Target, phosphopantetheine adenylyltransferase: MSKIAIFPGSFDPFTKGHEDIVRRSLPLFDKVIIAIGNNAQKNRYFEIDYIIPKIESCFEKTDNVEVKVFKGLTAEFAKESGAQFLIRGLRNTTDFEYENSISQANKYLWKDLETVFMITSPHLAYISSSLIRDIHKYDGDVSGFLPYKI

Starting design, a 79-residue minibinder: MRGQAYIEVVQDRAEGDRRRLRIRFRDSEDRVVAEAEAEALARDILDEIRRQARKFFSPEERRKYFRGGIIIRMIFRRR

A model of the two together, with the target as the first chain:
């Protein structure tokens, strides 16, 4: 049975922290799907069509990473994708209780879904999409936080 | 393909917000090298995992699980 994991997020933008999580997950799974959530809110800073090729460029040397877009519940997307694992990235332990409760709710919605938590490498933990958006909004250089050029 | 050492946590509900935990430390070949049972509040599960690791592992050995980030596979028991 193939081990398929999804890594959901807004990825606005996809950061070196996100890249670290994906690369650390590759030995554990046969396929990793980077799943961009496109819920009804229209507040993206980077358009999804712009971000997809940037993410794909990070993984050109691997054959088991895919990028997909989804709407609605993460657990339903996991079921539709045949995924058994949900990857959650955490920057610290403070958010673990919340994320653990979300993972139990997702398990209720799809019983074959397991959650794997990955706490971000310490040297990347300060990087967030919101920090990058703030810097970029005022024409600051964000290249050090991204695994691709924009 | 090389695996990574990781922590497997089986959770079952106990009283209220408490969870009954079976904590398994798995090596890069997916073998269980240490296992413990504990109870903790949901918010304290990570602290409990660290506490159990101190019982079984030297500081150097613990780095396999905690340095560079932590990988935790969560399993929820069904009734």
């Amino acid at each position: 049975m193939s081990k398929i994991a999804i890594f959901p997020g807004s990825f606005d933008p996809f950061t070196k922290g996100h890249e670290d999580i994906v690369r650390r997950s590759l030995p554990l799974f046969d396929k990793v799907i980077i799943a961009i959530g496109n819920n009804a809110q229209k507040n993206r800073y980077f358009e999804i069509d712009y971000i997809i090729p940037k993410i794909e460029s990070c993984f050109e040397k691997t054959d088991n990473v895919e990028v997909k877009v989804f709407k609605g519940l993460t657990a339903e997307f996991a079921k539709e994708s045949g995924a058994q694992f949900l990857i959650r990235g955490l920057r610290n332990t403070t958010d673990f209780e919340y994320e653990n409760s979300i993972s139990q709710a997702n398990k209720y919605l799809w019983k074959d879904l397991e959650t794997v938590f990955m706490i971000t490498s310490p040297h990347l933990a300060y990087i967030s999409s919101s920090l990058i958006r703030d810097i970029h909004k005022y024409d600051g250089d964000v290249s050090g936080f991204l695994p691709y050029k924009i | 393909m090389r695996g990574q050492a990781y922590i497997e946590v089986v959770q079952d509900r106990a009283e209220g917000d408490r969870r009954r935990l079976r904590i398994r430390f798995r090596d890069s070949e997916d073998r269980v090298v240490a296992e413990a049972e504990a109870e903790a509040l949901a918010r304290d599960i990570l602290d409990e995992i660290r506490r159990q690791a101190r019982k079984f592992f030297s500081p150097e050995e613990r780095r396999k699980y905690f340095r560079g980030g932590i990988i935790i596979r969560m399993i929820f028991r069904r009734r």

The site centered on a target strand running from E114 to I119. Beside it lay a helical face bearing T93, F96, E97, N100, S103, Q104 and K107, and another patch around R24, P27 and L28. The binder's fourth strand and the loop before it ran along the target strand, with binder I70, I72 and M74 pairing backbone to backbone with target I119, F117 and T115. The binder's first helix rested against the helical face.

Every structure and outcome described here was computed by prediction, not measured. Each candidate was built on the current lead, initially the starting design, and compared with it.

## Candidate 1: Q11L and R78M

Binder Q11, in the first strand, hydrogen-bonded to target N100, while loop residue R78 only grazed target K111. With Q11L and R78M, the binder was predicted to bind less readily, and both edits were dropped.

The variant could not be placed reliably on the target. Leucine cannot form a side-chain hydrogen bond, so losing the link to N100 was a plausible cause, though R78M may have contributed.

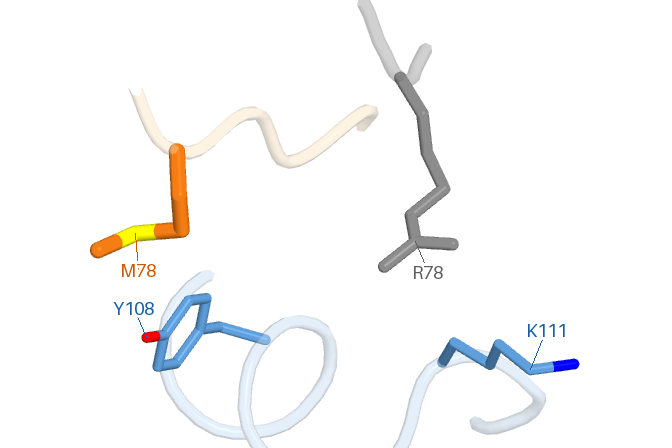
R78M beside target Y108 and K111, overlaid on the earlier pose, with the old side chain gray, the new one orange and target residues blue. Throughout, dashed lines are the polar contacts of just the one model drawn; the text goes by what most predictions agree on, which may be fewer bonds.

## Candidate 2: Q4M

Q4, in the binder's N-terminal loop, brushed target R24, P27 and L28. The predicted binding verdict for Q4M was steady, and the lead stood.

Methionine settled against P27 and L28, nonpolar partners that suit it, while binder F76 lost contact with target S103. The added hydrophobic contact brought no evident net benefit.

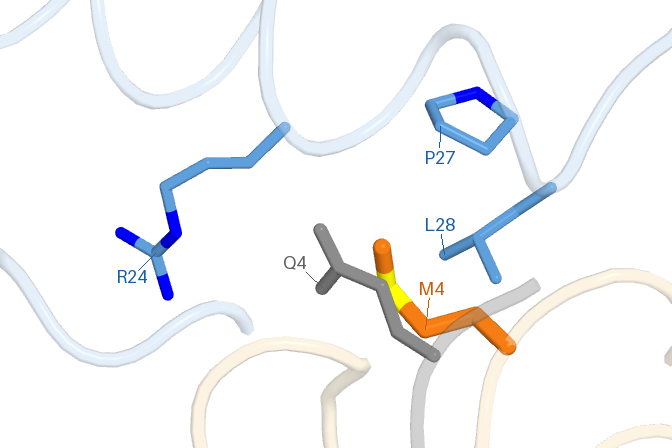
Q4M with target R24, P27 and L28.

## Candidate 3: I70P

Binder I70, just before the fourth strand, met target I119 through both its side chain and its backbone. With I70P, predicted affinity stayed about where it was, and the edit was not kept.

Proline lacks the amide hydrogen used in strand pairing, so a penalty might have been expected. The modelled pose was uncertain, however, and did not explain the tie.

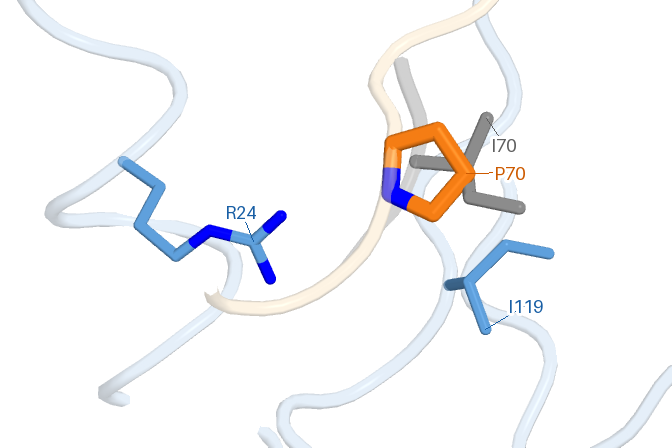
I70P with target R24 and I119.

## Candidate 4: I75E and F76L

In the binder's fourth strand, I75 lightly touched target E114, and F76 lay against target N100, S103, Q104 and K107. Carrying I75E and F76L, the binder was essentially unchanged in predicted binding, and the lead remained.

These edits put a negative charge near E114 and exchanged an aromatic ring for a smaller side chain. With no dependable pose, the tie was weak evidence that either change was harmless.

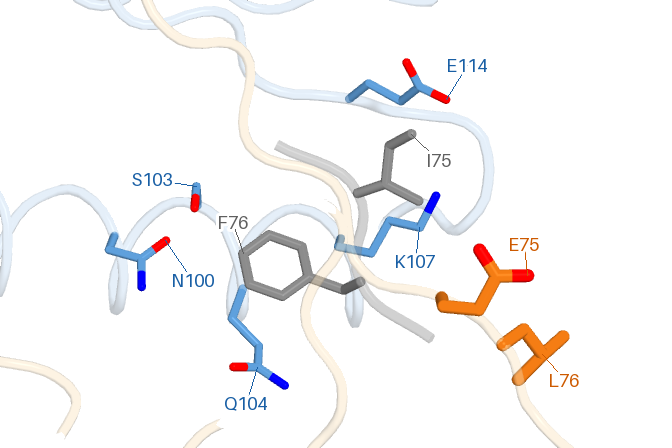
F76L and I75E overlaid on the earlier pose, with target N100, S103, Q104, K107 and E114.

## Candidate 5: L46F and I75E

L46, in the binder's first helix, rested on target T93 and F96, and I75 sat at the fringe of target E114. The binder with L46F and I75E was predicted to bind more weakly than the current lead and was set aside.

Its placement was unresolved. Phenylalanine may have crowded the space that leucine filled. I75E had also appeared in a tie, which cast some suspicion on L46F, but neither edit was tested alone.

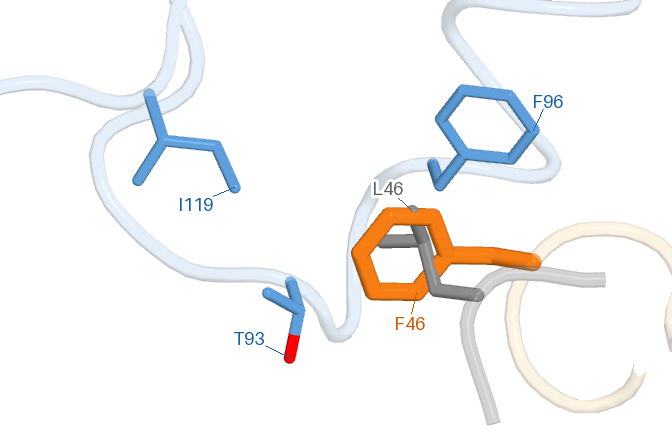
L46F with target T93, F96 and I119.

## Candidate 6: F76P

The ring of binder F76 spanned the target helix from N100 to K107. Given F76P, the binder was predicted to bind about as before, and the edit was not adopted.

Proline offers much less surface and generally fits strands poorly. As with leucine at this position, no trustworthy pose emerged to show how the change was accommodated.

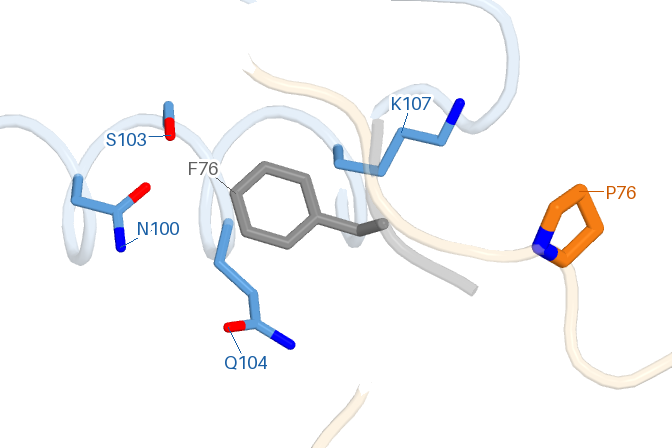
F76P overlaid on the earlier pose, with target N100, S103, Q104 and K107.

## Candidate 7: R50V and I72Q

R50, in the binder's first helix, made marginal contact with target T93, and strand residue I72 paired with the backbone of target F117. Predicted binding worsened with R50V and I72Q, so neither was retained.

The new contacts could not be assigned with confidence. Glutamine can still make backbone hydrogen bonds, but it is polar and favors strands less than isoleucine does, which may have unsettled the pairing. The share due to R50V was unknown.

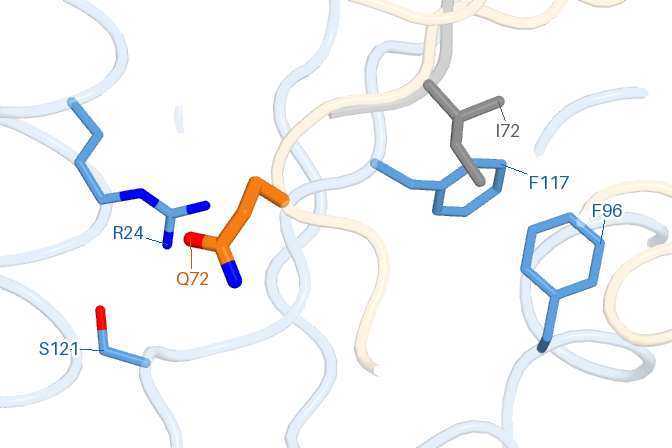
I72Q overlaid on the earlier pose, with target R24, F96, F117 and S121.

## Candidate 8: Q4E

Binder Q4 lay in loose contact with target R24, P27 and L28. With Q4E, the computed affinity held roughly level, leaving the lead in place.

Glutamate could in principle pair with the positive charge of R24, but the pose was too uncertain to support such a salt bridge. Like methionine, it kept a fairly long side chain here and offered no predicted advantage.

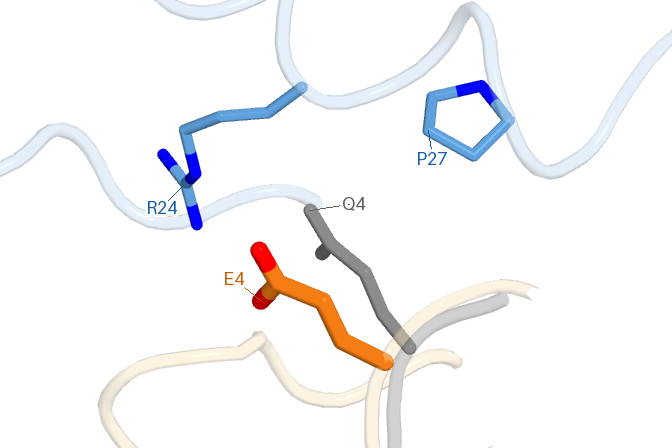
Q4E overlaid on the earlier pose, with target R24 and P27.

## Candidate 9: I70R and I72V

Binder I70 and I72 paired with the backbones of target I119 and F117, and I70 also leaned on the I119 side chain. Carrying I70R and I72V, the binder was impaired in predicted binding, and the pair was discarded.

No reliable binding arrangement was found. Arginine would bring charge to a hydrophobic contact, and valine would remove a little nonpolar bulk. Either or both could have been responsible.

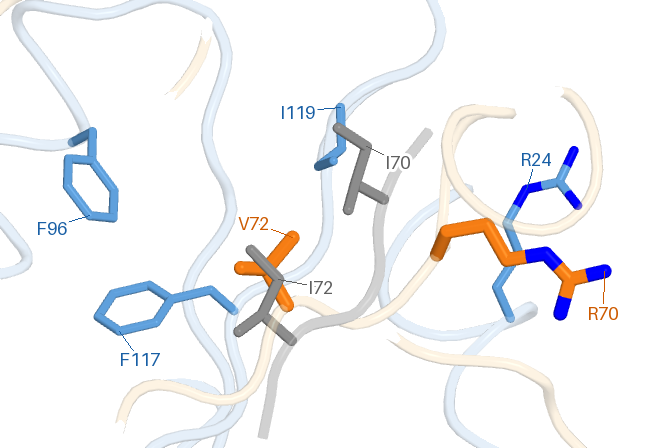
I72V and I70R with target R24, F96, F117 and I119.

## Candidate 10: R2K

R2, near the binder's N-terminus, only skimmed target P27. The R2K binder was predicted to bind more strongly than the current lead and took its place.

Lysine kept the positive charge and made only faint contact with target K3, P27 and L28. Elsewhere, binder M1 came to rest on target F85, and binder A42 on target E97. The benefit may therefore have been indirect, arising from a shift in how the terminus and first helix sat.

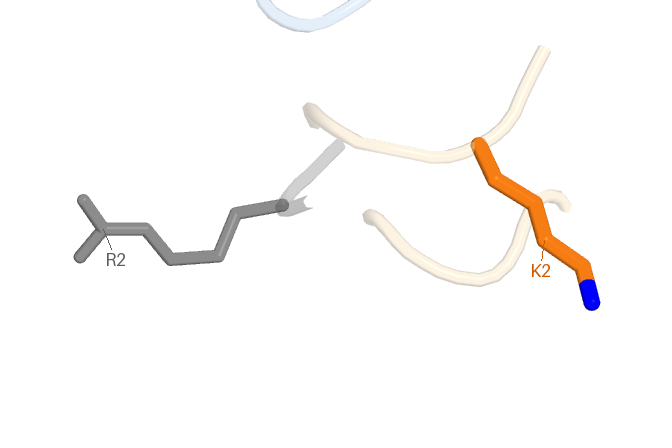
R2K, with the old binder overlaid on the new pose and no target residue close enough to be drawn.

## Candidate 11: R67P and I70L

Binder loop residue R67 had no consistent target partner, whereas I70 held target I119 by backbone and side chain. With R67P and I70L added, the binder was predicted to bind far more readily and became the lead, carrying R2K with it.

P67 also stayed clear of the target. L70 preserved both kinds of contact with I119, and binder R73 regained the contact with target V116 seen in the starting design. Proline may have stiffened the loop leading into the paired strand, or leucine may have fitted I119 better. The large gain could be credited only to the pair.

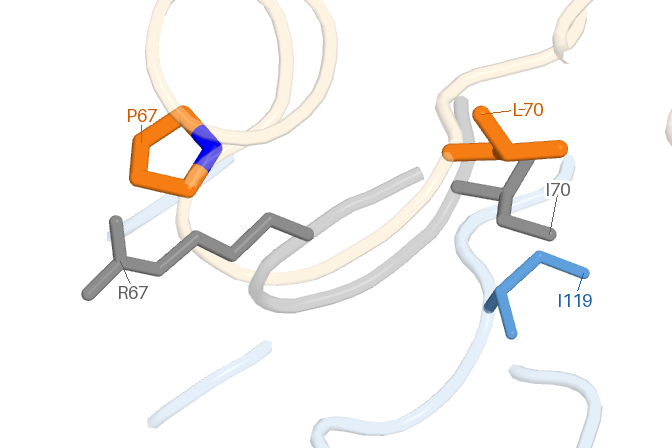
I70L and R67P with target I119.

## Candidate 12: F76M

In the current lead, binder F76 covered target N100, S103 and Q104. The predicted verdict for F76M was much worse binding, and phenylalanine stayed.

Methionine reached only Q104, and binder M1 lost its contact with target F85. A flexible chain probably could not cover this helical surface as a broad ring did. Leucine and proline had tied here, but in uncertain poses and against a lead of weaker predicted binding, which may have had less to lose.

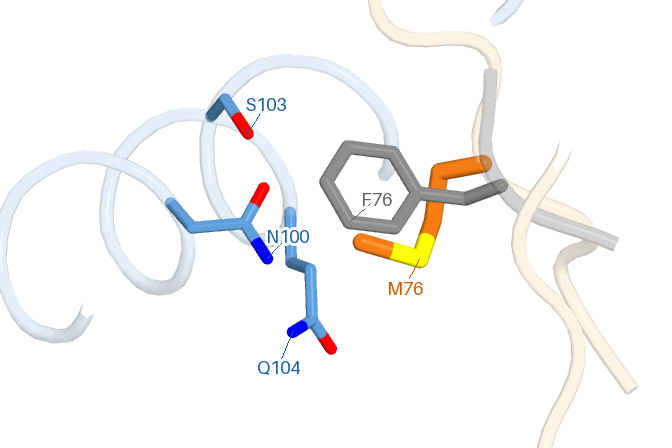
F76M with target N100, S103 and Q104.

## Candidate 13: Q11M and G69L

Binder Q11 hydrogen-bonded to target N100, and the backbone of loop residue G69 hydrogen-bonded to target R24. With Q11M and G69L, predicted affinity fell sharply, and the lead was kept.

M11 lay against target F96 and N100, and L69 against target I119, in place of those hydrogen bonds. Binder R19 gained a salt bridge to target E97, and binder M74 now touched N100. However, binder G68 lost its hydrogen bond to target S121, R73 left target V116, and M74 lost its backbone pairing with target T115.

The added nonpolar contact apparently could not offset the disturbed hydrogen bonding. Glycine may have allowed a loop shape that leucine resisted. This result and that of Q11L both suggested a role for the Q11 amide, although neither isolated it.

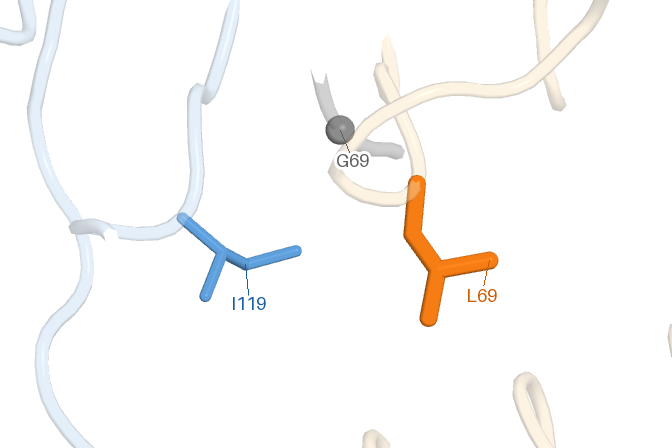
G69L with target I119, the old binder overlaid on the new pose.

## Candidate 14: Q4A

By this stage, binder Q4 rested against target L28. Carrying Q4A, the binder was improved in predicted binding and became the current lead.

Alanine kept the L28 contact, so the contacts alone did not explain the gain. A small nonpolar group may have let the terminus sit more comfortably than a longer side chain did. That would fit the ties with methionine and glutamate, though those were made on the starting design.

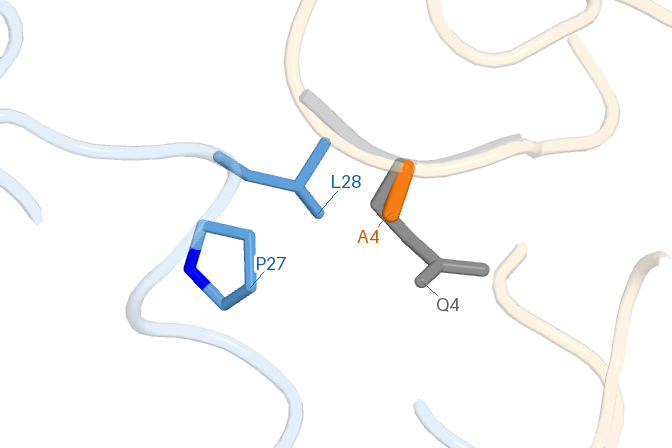
Q4A with target P27 and L28.

## Candidate 15: A42K

A42, in the binder's first helix, had only glancing contact with target F96. The A42K binder was predicted to bind about as strongly as the current lead, and the edit was left out.

Lysine lay against target E97, but no salt bridge appeared despite their opposite charges. Any attraction may have been offset by the cost of restraining a long, water-loving side chain.

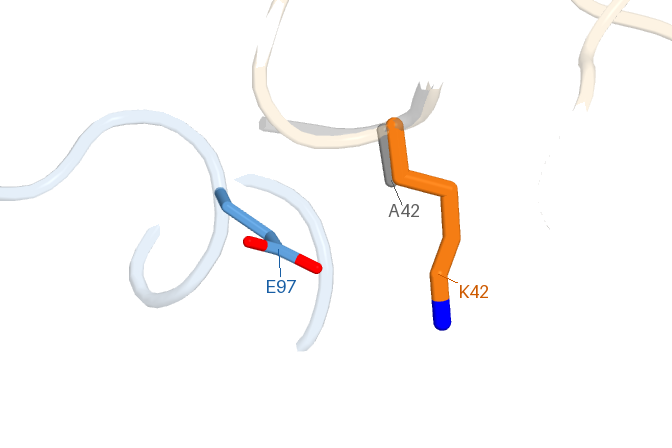
A42K with target E97.

## Candidate 16: R13P and Y65R

Neither R13, in the binder's first strand, nor Y65, in its second helix, had a lasting contact with the target. With R13P and Y65R, the binder was predicted to bind much as before, and the lead did not change.

Both new residues also stayed out of the interface, which probably explained the tie.

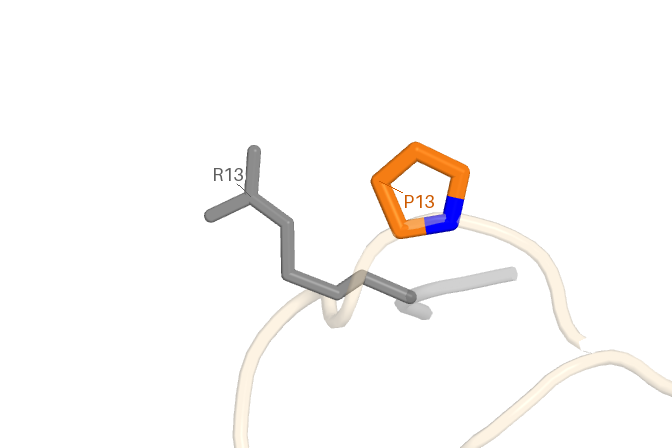
R13P, with the old binder overlaid on the new pose and no target residue near enough to be drawn.

## The final design

The best design overall was candidate 14, which carried R2K, Q4A, R67P and I70L. It had a confidently modelled interface and was predicted to bind far better than the starting design.

Final sequence: MKGAAYIEVVQDRAEGDRRRLRIRFRDSEDRVVAEAEAEALARDILDEIRRQARKFFSPEERRKYFPGGLIIRMIFRRR

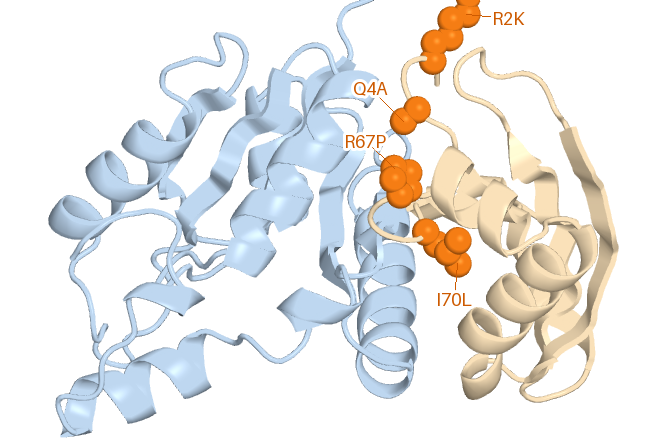
The whole final complex, with the target pale blue, the binder pale orange and side chains that differ from the start as orange spheres.

## What this target wants

The predictions favored a binder that paired with the target's strand, with binder L70, I72 and M74 bonding to the backbones of target I119, F117 and T115. Hydrophobic side chains surrounded that pairing: binder L70 and L46 on target I119, binder I71 on target L28 and M118, binder I45, L46 and M74 on target F96, and M74 also on F117. Beyond them, the aromatic ring of binder F76 covered target N100, S103 and Q104.

Polar contacts completed the modelled interface. Binder Q11 hydrogen-bonded to target N100, binder R73 formed a salt bridge with target E114, and the backbones of binder G68 and G69 engaged target R24, with G68 also reaching S121. The preferred loop combined proline at 67 with leucine at 70. At the binder's N-terminus, the predictions favored lysine at 2 and a small alanine at 4, with M1 lying on target L28, F29 and F85.

The clearest edit to avoid was F76M. Paired edits also cautioned, less decisively, against hydrophobic replacements for binder Q11, added bulk at 46 or 69, and charged or polar side chains at 70 or 72. New contacts did not by themselves raise predicted affinity, and the favored edits were those that left the existing backbone pairing intact.